Engineer: The surface our nanobody covers is a mostly helical patch on a DUF982 domain-containing protein from Mesorhizobium liriopis.

The target: MEHLSFHTPLVIFARDPSEVVLISTVAEALAFLFVRAQREDNRHWKAALESCRIAELGRGTTTAARSTFVAAIRQAGMLVDVNLAAI

The starting binder: DVQLVESGGGLVQPGGSLRLSCAASGRDISSYISGWFRQAPGKEREFVVAINWDFGKLDAVSLEGRFTISRDNAKNTVYLQINSLRPEDTAVYYCASANPSSGYGVTITGYMRYWGQGTLVTVSS

A model of the two together, with the target as the first chain:
Amino acid sequence: MEHLSFHTPLVIFARDPSEVVLISTVAEALAFLFVRAQREDNRHWKAALESCRIAELGRGTTTAARSTFVAAIRQAGMLVDVNLAAI
Amino acid sequence: DVQLVESGGGLVQPGGSLRLSCAASGRDISSYISGWFRQAPGKEREFVVAINWDFGKLDAVSLEGRFTISRDNAKNTVYLQINSLRPEDTAVYYCASANPSSGYGVTITGYMRYWGQGTLVTVSS
Repeated sequence: MEHLSFHTPLVIFARDPSEVVLISTVAEALAFLFVRAQREDNRHWKAALESCRIAELGRGTTTAARSTFVAAIRQAGMLVDVNLAAI
Repeated sequence: DVQLVESGGGLVQPGGSLRLSCAASGRDISSYISGWFRQAPGKEREFVVAINWDFGKLDAVSLEGRFTISRDNAKNTVYLQINSLRPEDTAVYYCASANPSSGYGVTITGYMRYWGQGTLVTVSS
């Protein structure tokens, strides 16, 4: 059981490489941001990294981490589905 | 392909420090994600630290910042600095790398494609 799970998972339509990625936890979001870090100074990407990290340290919330992550993904030009319904 | 060779392991006393090296050959890894992992006897391999192409770093929170990764692109080599060594740090330490353009995974560990053979660090109690 993940301690820092998002209330609703995210589906990211990633590129470079092109793939569909399911992100359910703060740790998974951190890994995604880290592996795909932007070369240029991108404040949304940096804010998402920071928000996810402070949640992991117990000083922030998973809701804030999720919101900043979604913003960073959209700013980078990737599609994200925030309302994955349970099947 | 990329070959990774770790070195610098050995016996150290508690409170000591150690620097491990991971020499890469076959390809330039300056644009890769690289990391250090460890496996203590009877335990699963665990993530320690990673460095990305832009020198960004991520470490395991439970390790309290005692582990620092660095990369020297001119030498195609990744380093692990271990400070304030404790007996529970005794493990085989592995270097790993992956090309971010071709990797899959949702965890840092699962993302890694190339693995070294490991170097043993023993911290005597």

Analyst: Numbering is sequential along each chain, not an antibody scheme. Every structure and outcome here is computed, with nothing measured in a lab.

Engineer: Does the binder's L58N mutant, in CDR2, outperform the starting design?

Analyst: No, it is predicted to underperform. Leucine rests against target F34, whereas polar asparagine finds no steady partner. The pose shifts, and binder D59 loses its backbone hydrogen bond to target R53.

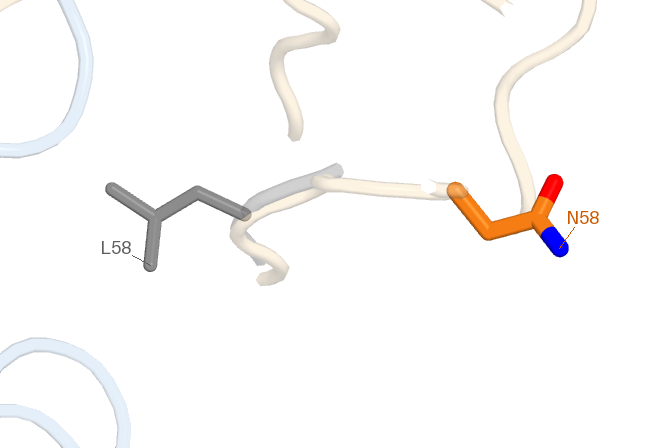
L58N, with the old binder overlaid on the new pose: old side chain gray, new orange, and target residues blue, though none is close enough here. Here and below, any dashes link polar atoms that lie close in one sampled model; a bond that most other predictions lack is treated as absent in the text.

Engineer: Assess whether L58F damages binding.

Analyst: It does; predicted binding suffers. Phenylalanine keeps target F34 and adds target L30 and R53, so the contacts don't explain the loss.

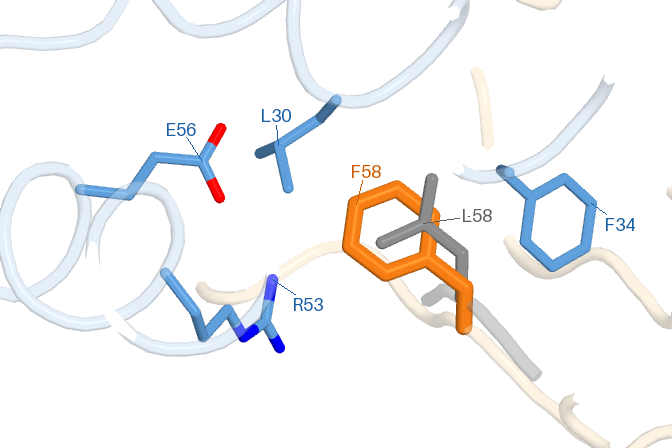
L58F with target L30, F34, R53 and E56.

Engineer: After L58S plus Y104R in CDR3, is binding more or less avid?

Analyst: Less avid, the prediction suggests. L58 lies against target F34 and Y104 grazes target E19, but the mutant cannot be placed reliably, and neither mutation can be singled out.

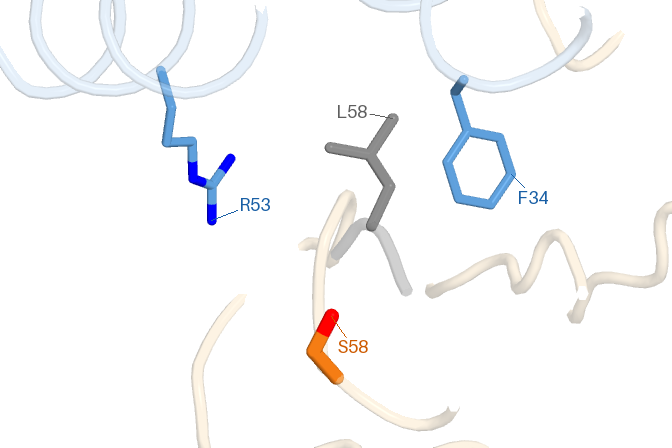
L58S overlaid on the earlier pose, with target F34 and R53.

Engineer: What would you expect from N52Y in CDR2 with I108V in CDR3?

Analyst: Expect much weaker binding. Both original residues touch target F34, and I108 also meets target A31. Tyrosine may crowd the site or valine fall short, but there is no dependable pose to check.

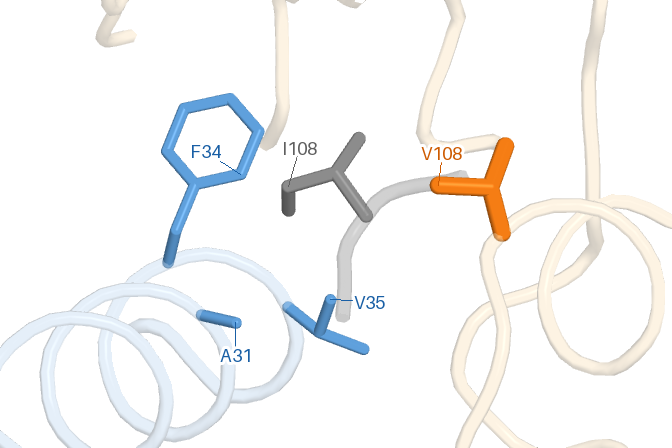
I108V overlaid on the earlier pose, with target A31, F34 and V35.

Engineer: Would L58K be a gain or a loss?

Analyst: A predicted loss, with the pose uncertain. A charged lysine probably suits the ring of target F34 less than leucine does.

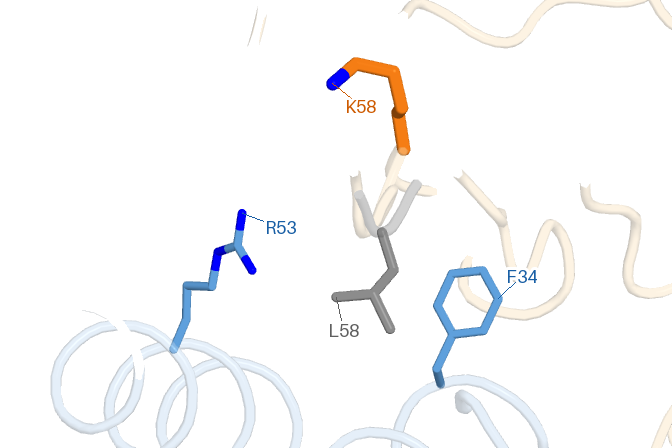
L58K overlaid on the earlier pose, with target F34 and R53.

Engineer: Claim: a mutant with W53R in CDR2 and P100I in CDR3 binds about as well as the running best. True or false?

Analyst: False; it is predicted to bind better, and both mutations carry forward. Tryptophan's contact with target A37 goes, and arginine finds no steady replacement. Isoleucine nestles against target P17 and V35, which proline only grazes. The pose shifts, adding a backbone hydrogen bond from binder G103 to target E19 and bringing binder Y111 against target A31. Either mutation could be responsible.

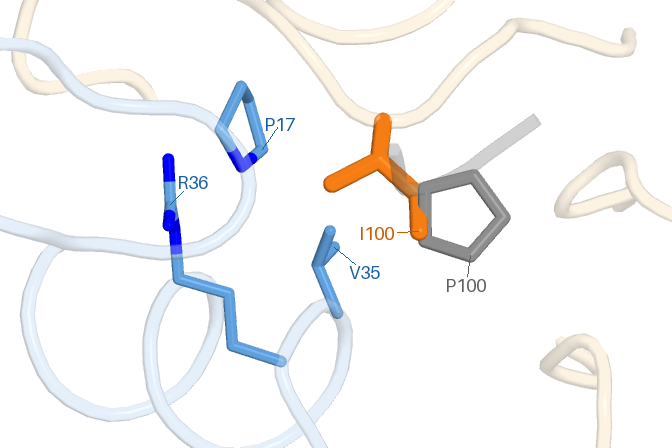
P100I with target P17, V35 and R36.

Engineer: Does L58W outperform the running best?

Analyst: Yes, it is predicted to, and it stays. In this pose leucine touches target L30, F34 and R53. Tryptophan covers target L30, A31 and F34 and hydrogen-bonds to target E56. Its broad ring and NH donor plausibly suit a greasy patch with an acidic edge.

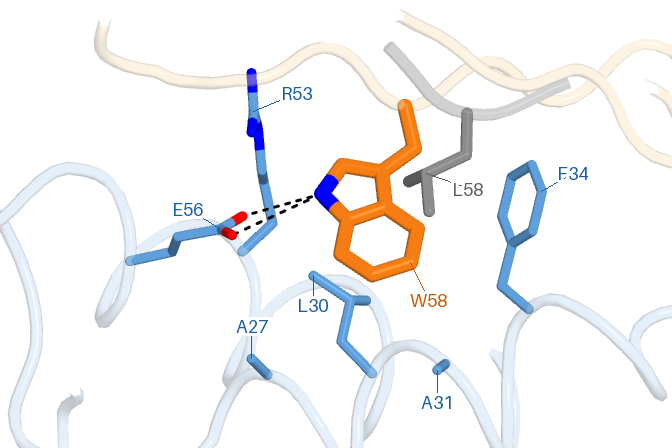
L58W with target L30, A31, F34 and E56.

Engineer: Assess whether N52W damages binding.

Analyst: It does; modelled binding suffers badly, and no reliable pose emerges. Asparagine both touches target F34 and hydrogen-bonds to its backbone, a fit that bulky tryptophan probably cannot reproduce.

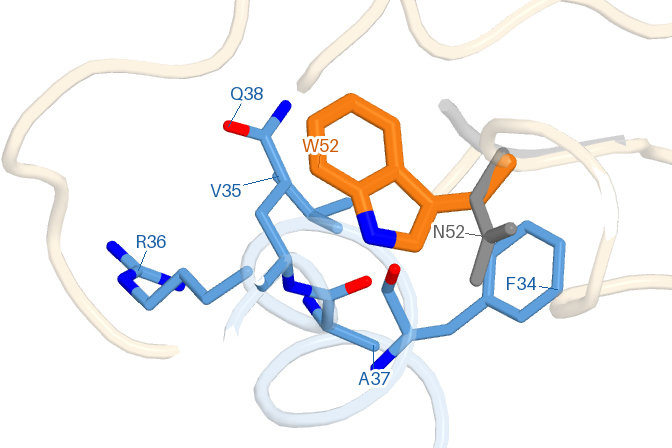
N52W overlaid on the earlier pose, with target F34 through Q38.

Engineer: After Y104F, is binding more or less avid?

Analyst: Apparently neither; predicted binding looks unchanged. Tyrosine leans on target P17, while phenylalanine only brushes target E19. The hydroxyl seems dispensable.

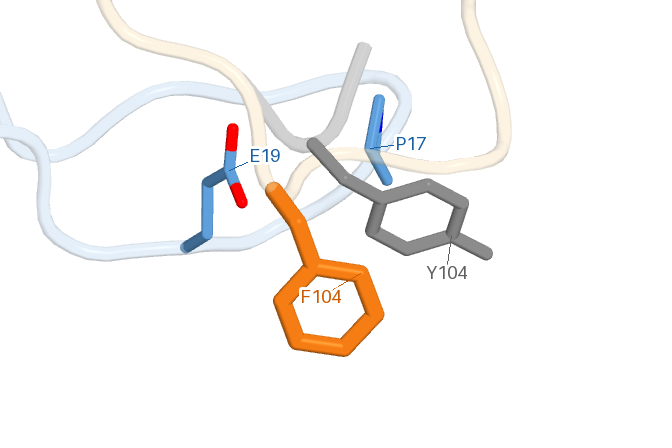
Y104F with target P17 and E19.

Engineer: What would you expect from Y104S?

Analyst: Expect roughly unchanged binding. Contact with target P17 gives way to a backbone hydrogen bond to target E19, so the ring seems dispensable too. The running best keeps Y104.

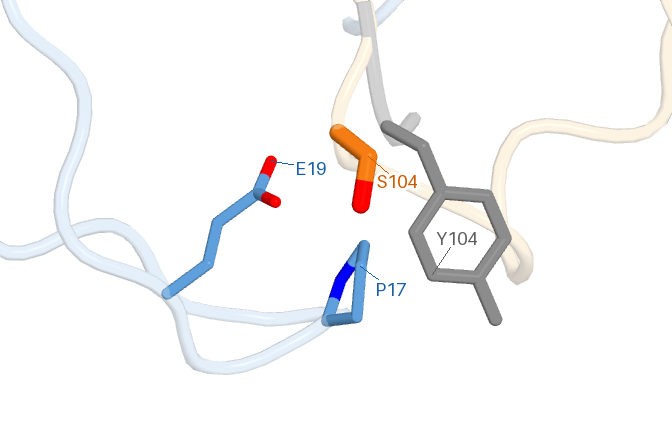
Y104S with target P17 and E19.

Engineer: Would S31P, in CDR1, be a gain or a loss?

Analyst: Neither, as computed, and it is not kept. Neither serine nor proline steadily touches the target, which may explain the tolerance.

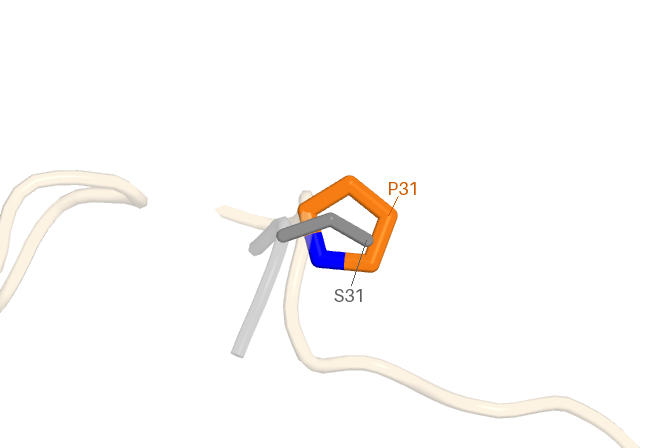
S31P, with no target residue close enough to draw.

Engineer: Claim: D54G in CDR2 with the reversion I100P binds about as well as the running best. True or false?

Analyst: False; predicted binding improves, and both carry forward. Binder position 100 touches target V35 either way. Aspartate skims target A37, Q38 and R39, and glycine just the last two. These contacts don't explain the gain, though glycine might let the loop relax.

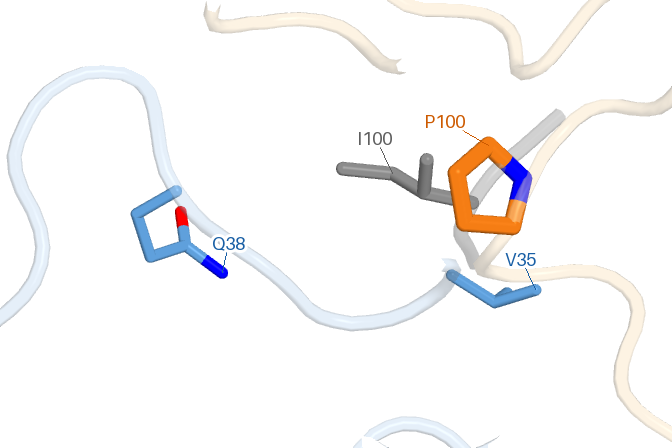
I100P with target V35 and Q38.

Engineer: Does N52D with G54A outperform the running best?

Analyst: No, it is predicted to underperform severely, with no trustworthy pose. Aspartate lacks the amide donor that N52 probably offers the backbone of target F34. Alanine might also strain the loop beside target Q38 and R39, so the cause is unresolved.

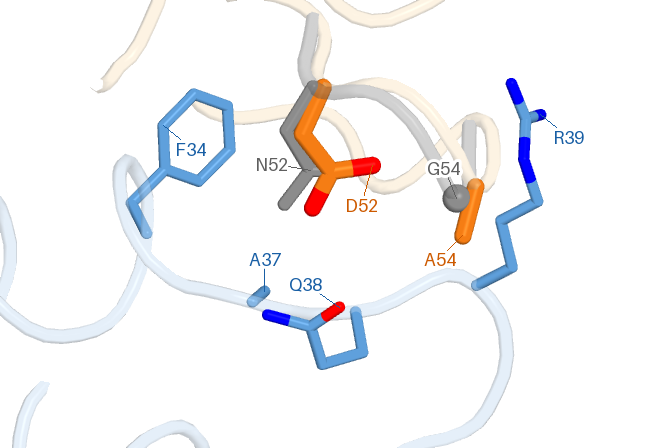
N52D and G54A overlaid on the earlier pose, with target F34, A37, Q38 and R39.

Engineer: Assess whether I51V in CDR2 with Y111F in CDR3 damages binding.

Analyst: It does; computed binding suffers greatly. Binder position 51 grazes target F34 either way. Position 111 keeps target V35 but loses target A31 and the hydrogen bond to target R36. The pose shifts, pulling binder W58 off its patch. The missing hydroxyl is a plausible cause, but it is not isolated.

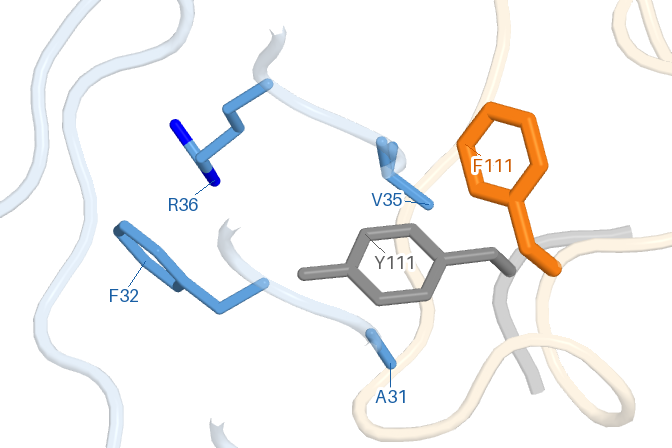
Y111F with target A31, F32, V35 and R36.

Engineer: After R53K on the binder, is binding more or less avid?

Analyst: Far less avid, by prediction. In the running best, this arginine now lies along target Q38 and R39, with backbone-mediated hydrogen bonds to target A37 and R39. Lysine merely brushes Q38, suggesting that positive charge alone is insufficient.

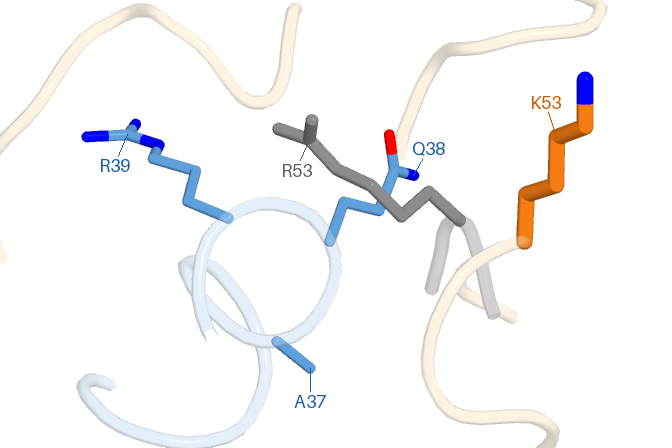
Binder R53K with target A37, Q38 and R39.

Engineer: What would you expect from S30E in CDR1?

Analyst: Expect much weaker binding. Serine grazes target R39, but glutamate forms no steady salt bridge. Contacts elsewhere disappear, including binder W58's hydrogen bond to target E56, so the harm may be indirect.

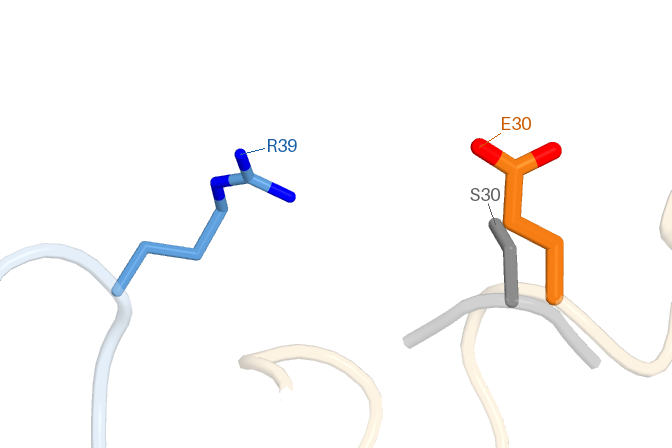
S30E with target R39.

Engineer: Would V106P, in CDR3, be a gain or a loss?

Analyst: A predicted gain, and it is kept. Both residues sit against target E28, while binder R53 and P100 loosen from target Q38 and V35, respectively. The contacts offer no explanation; proline may stiffen the loop in a useful shape.

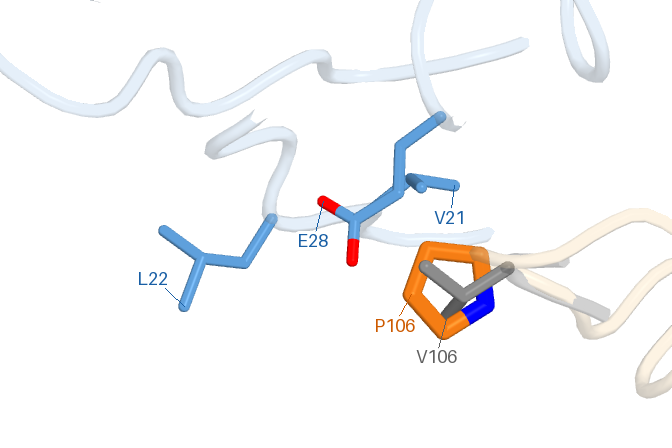
V106P with target V21, L22 and E28.

Engineer: Claim: the binder with R53F and W58I binds about as well as the running best. True or false?

Analyst: False; it is predicted to bind far worse. Arginine's now faint contacts with target A37 and Q38 vanish with phenylalanine. In a shifted pose, isoleucine meets target A37 instead of tryptophan's partners, target L30, A31, F34 and E56. Either mutation could contribute.

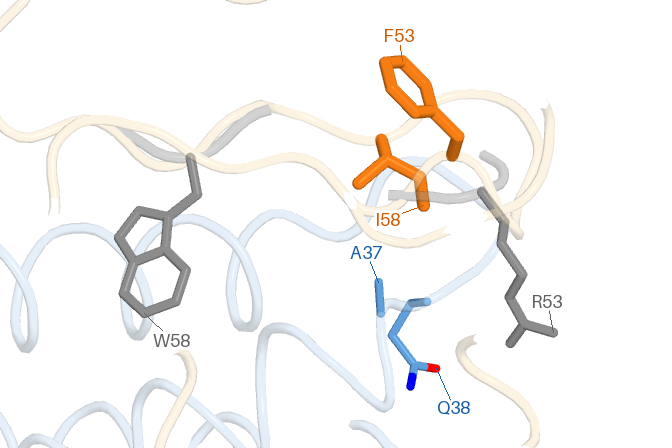
W58I and R53F, with the old binder overlaid on the new pose, beside target A37 and Q38.

Engineer: Does G103R, in CDR3, outperform the running best?

Analyst: No, it is predicted to underperform by a wide margin. Glycine skims target P17 and E19. Arginine only grazes E19 despite their opposite charges, and binder Y104 loses its backbone hydrogen bond to that residue. The loop may need glycine's flexibility.

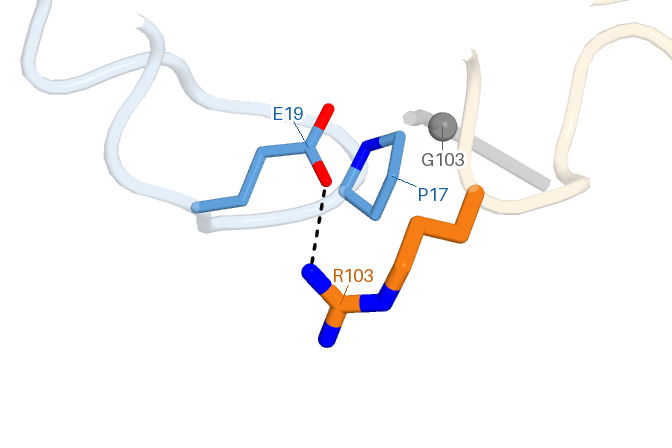
G103R with target P17 and E19.

Engineer: Which design is best overall?

Analyst: The one carrying W53R, D54G, L58W and V106P. It is predicted to bind far better than the start, with a confidently modelled interface.

Its sequence: DVQLVESGGGLVQPGGSLRLSCAASGRDISSYISGWFRQAPGKEREFVVAINRGFGKWDAVSLEGRFTISRDNAKNTVYLQINSLRPEDTAVYYCASANPSSGYGPTITGYMRYWGQGTLVTVSS

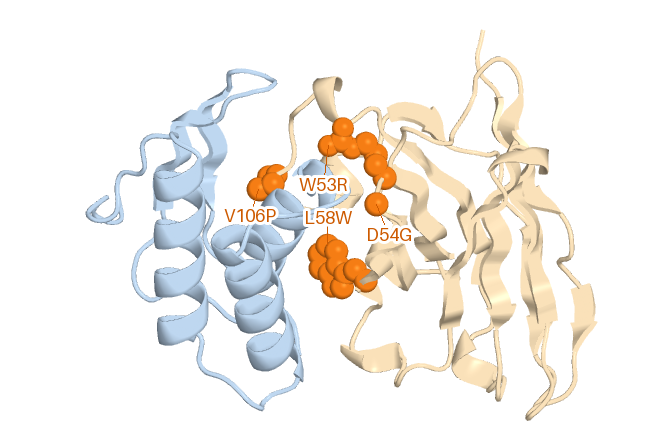
The final complex, target pale blue and binder pale orange, with side chains that differ from the start as orange spheres.

Engineer: What does this target want from a binder?

Analyst: The predictions favor hydrophobic cover over target L30, A31, F34 and V35, from side chains that also hydrogen-bond. On the binder, that means tryptophan at 58 reaching target E56, compact asparagine at 52 reaching the backbone of target F34, and tyrosine at 111 reaching target R36. Binder I33, A50 and V61 add nonpolar contact, and D59 forms a salt bridge with target R53, though no mutant probes those four.

In the binder's loops, they favor arginine at 53, glycine at 103, proline at 106 and possibly glycine at 54, while 31 and 104 tolerate the substitutions tried. They argue against aromatic bulk at 52, asparagine, lysine or phenylalanine at 58, lysine at 53, and adding a charge at 30 or 103 merely because an opposite one lies nearby.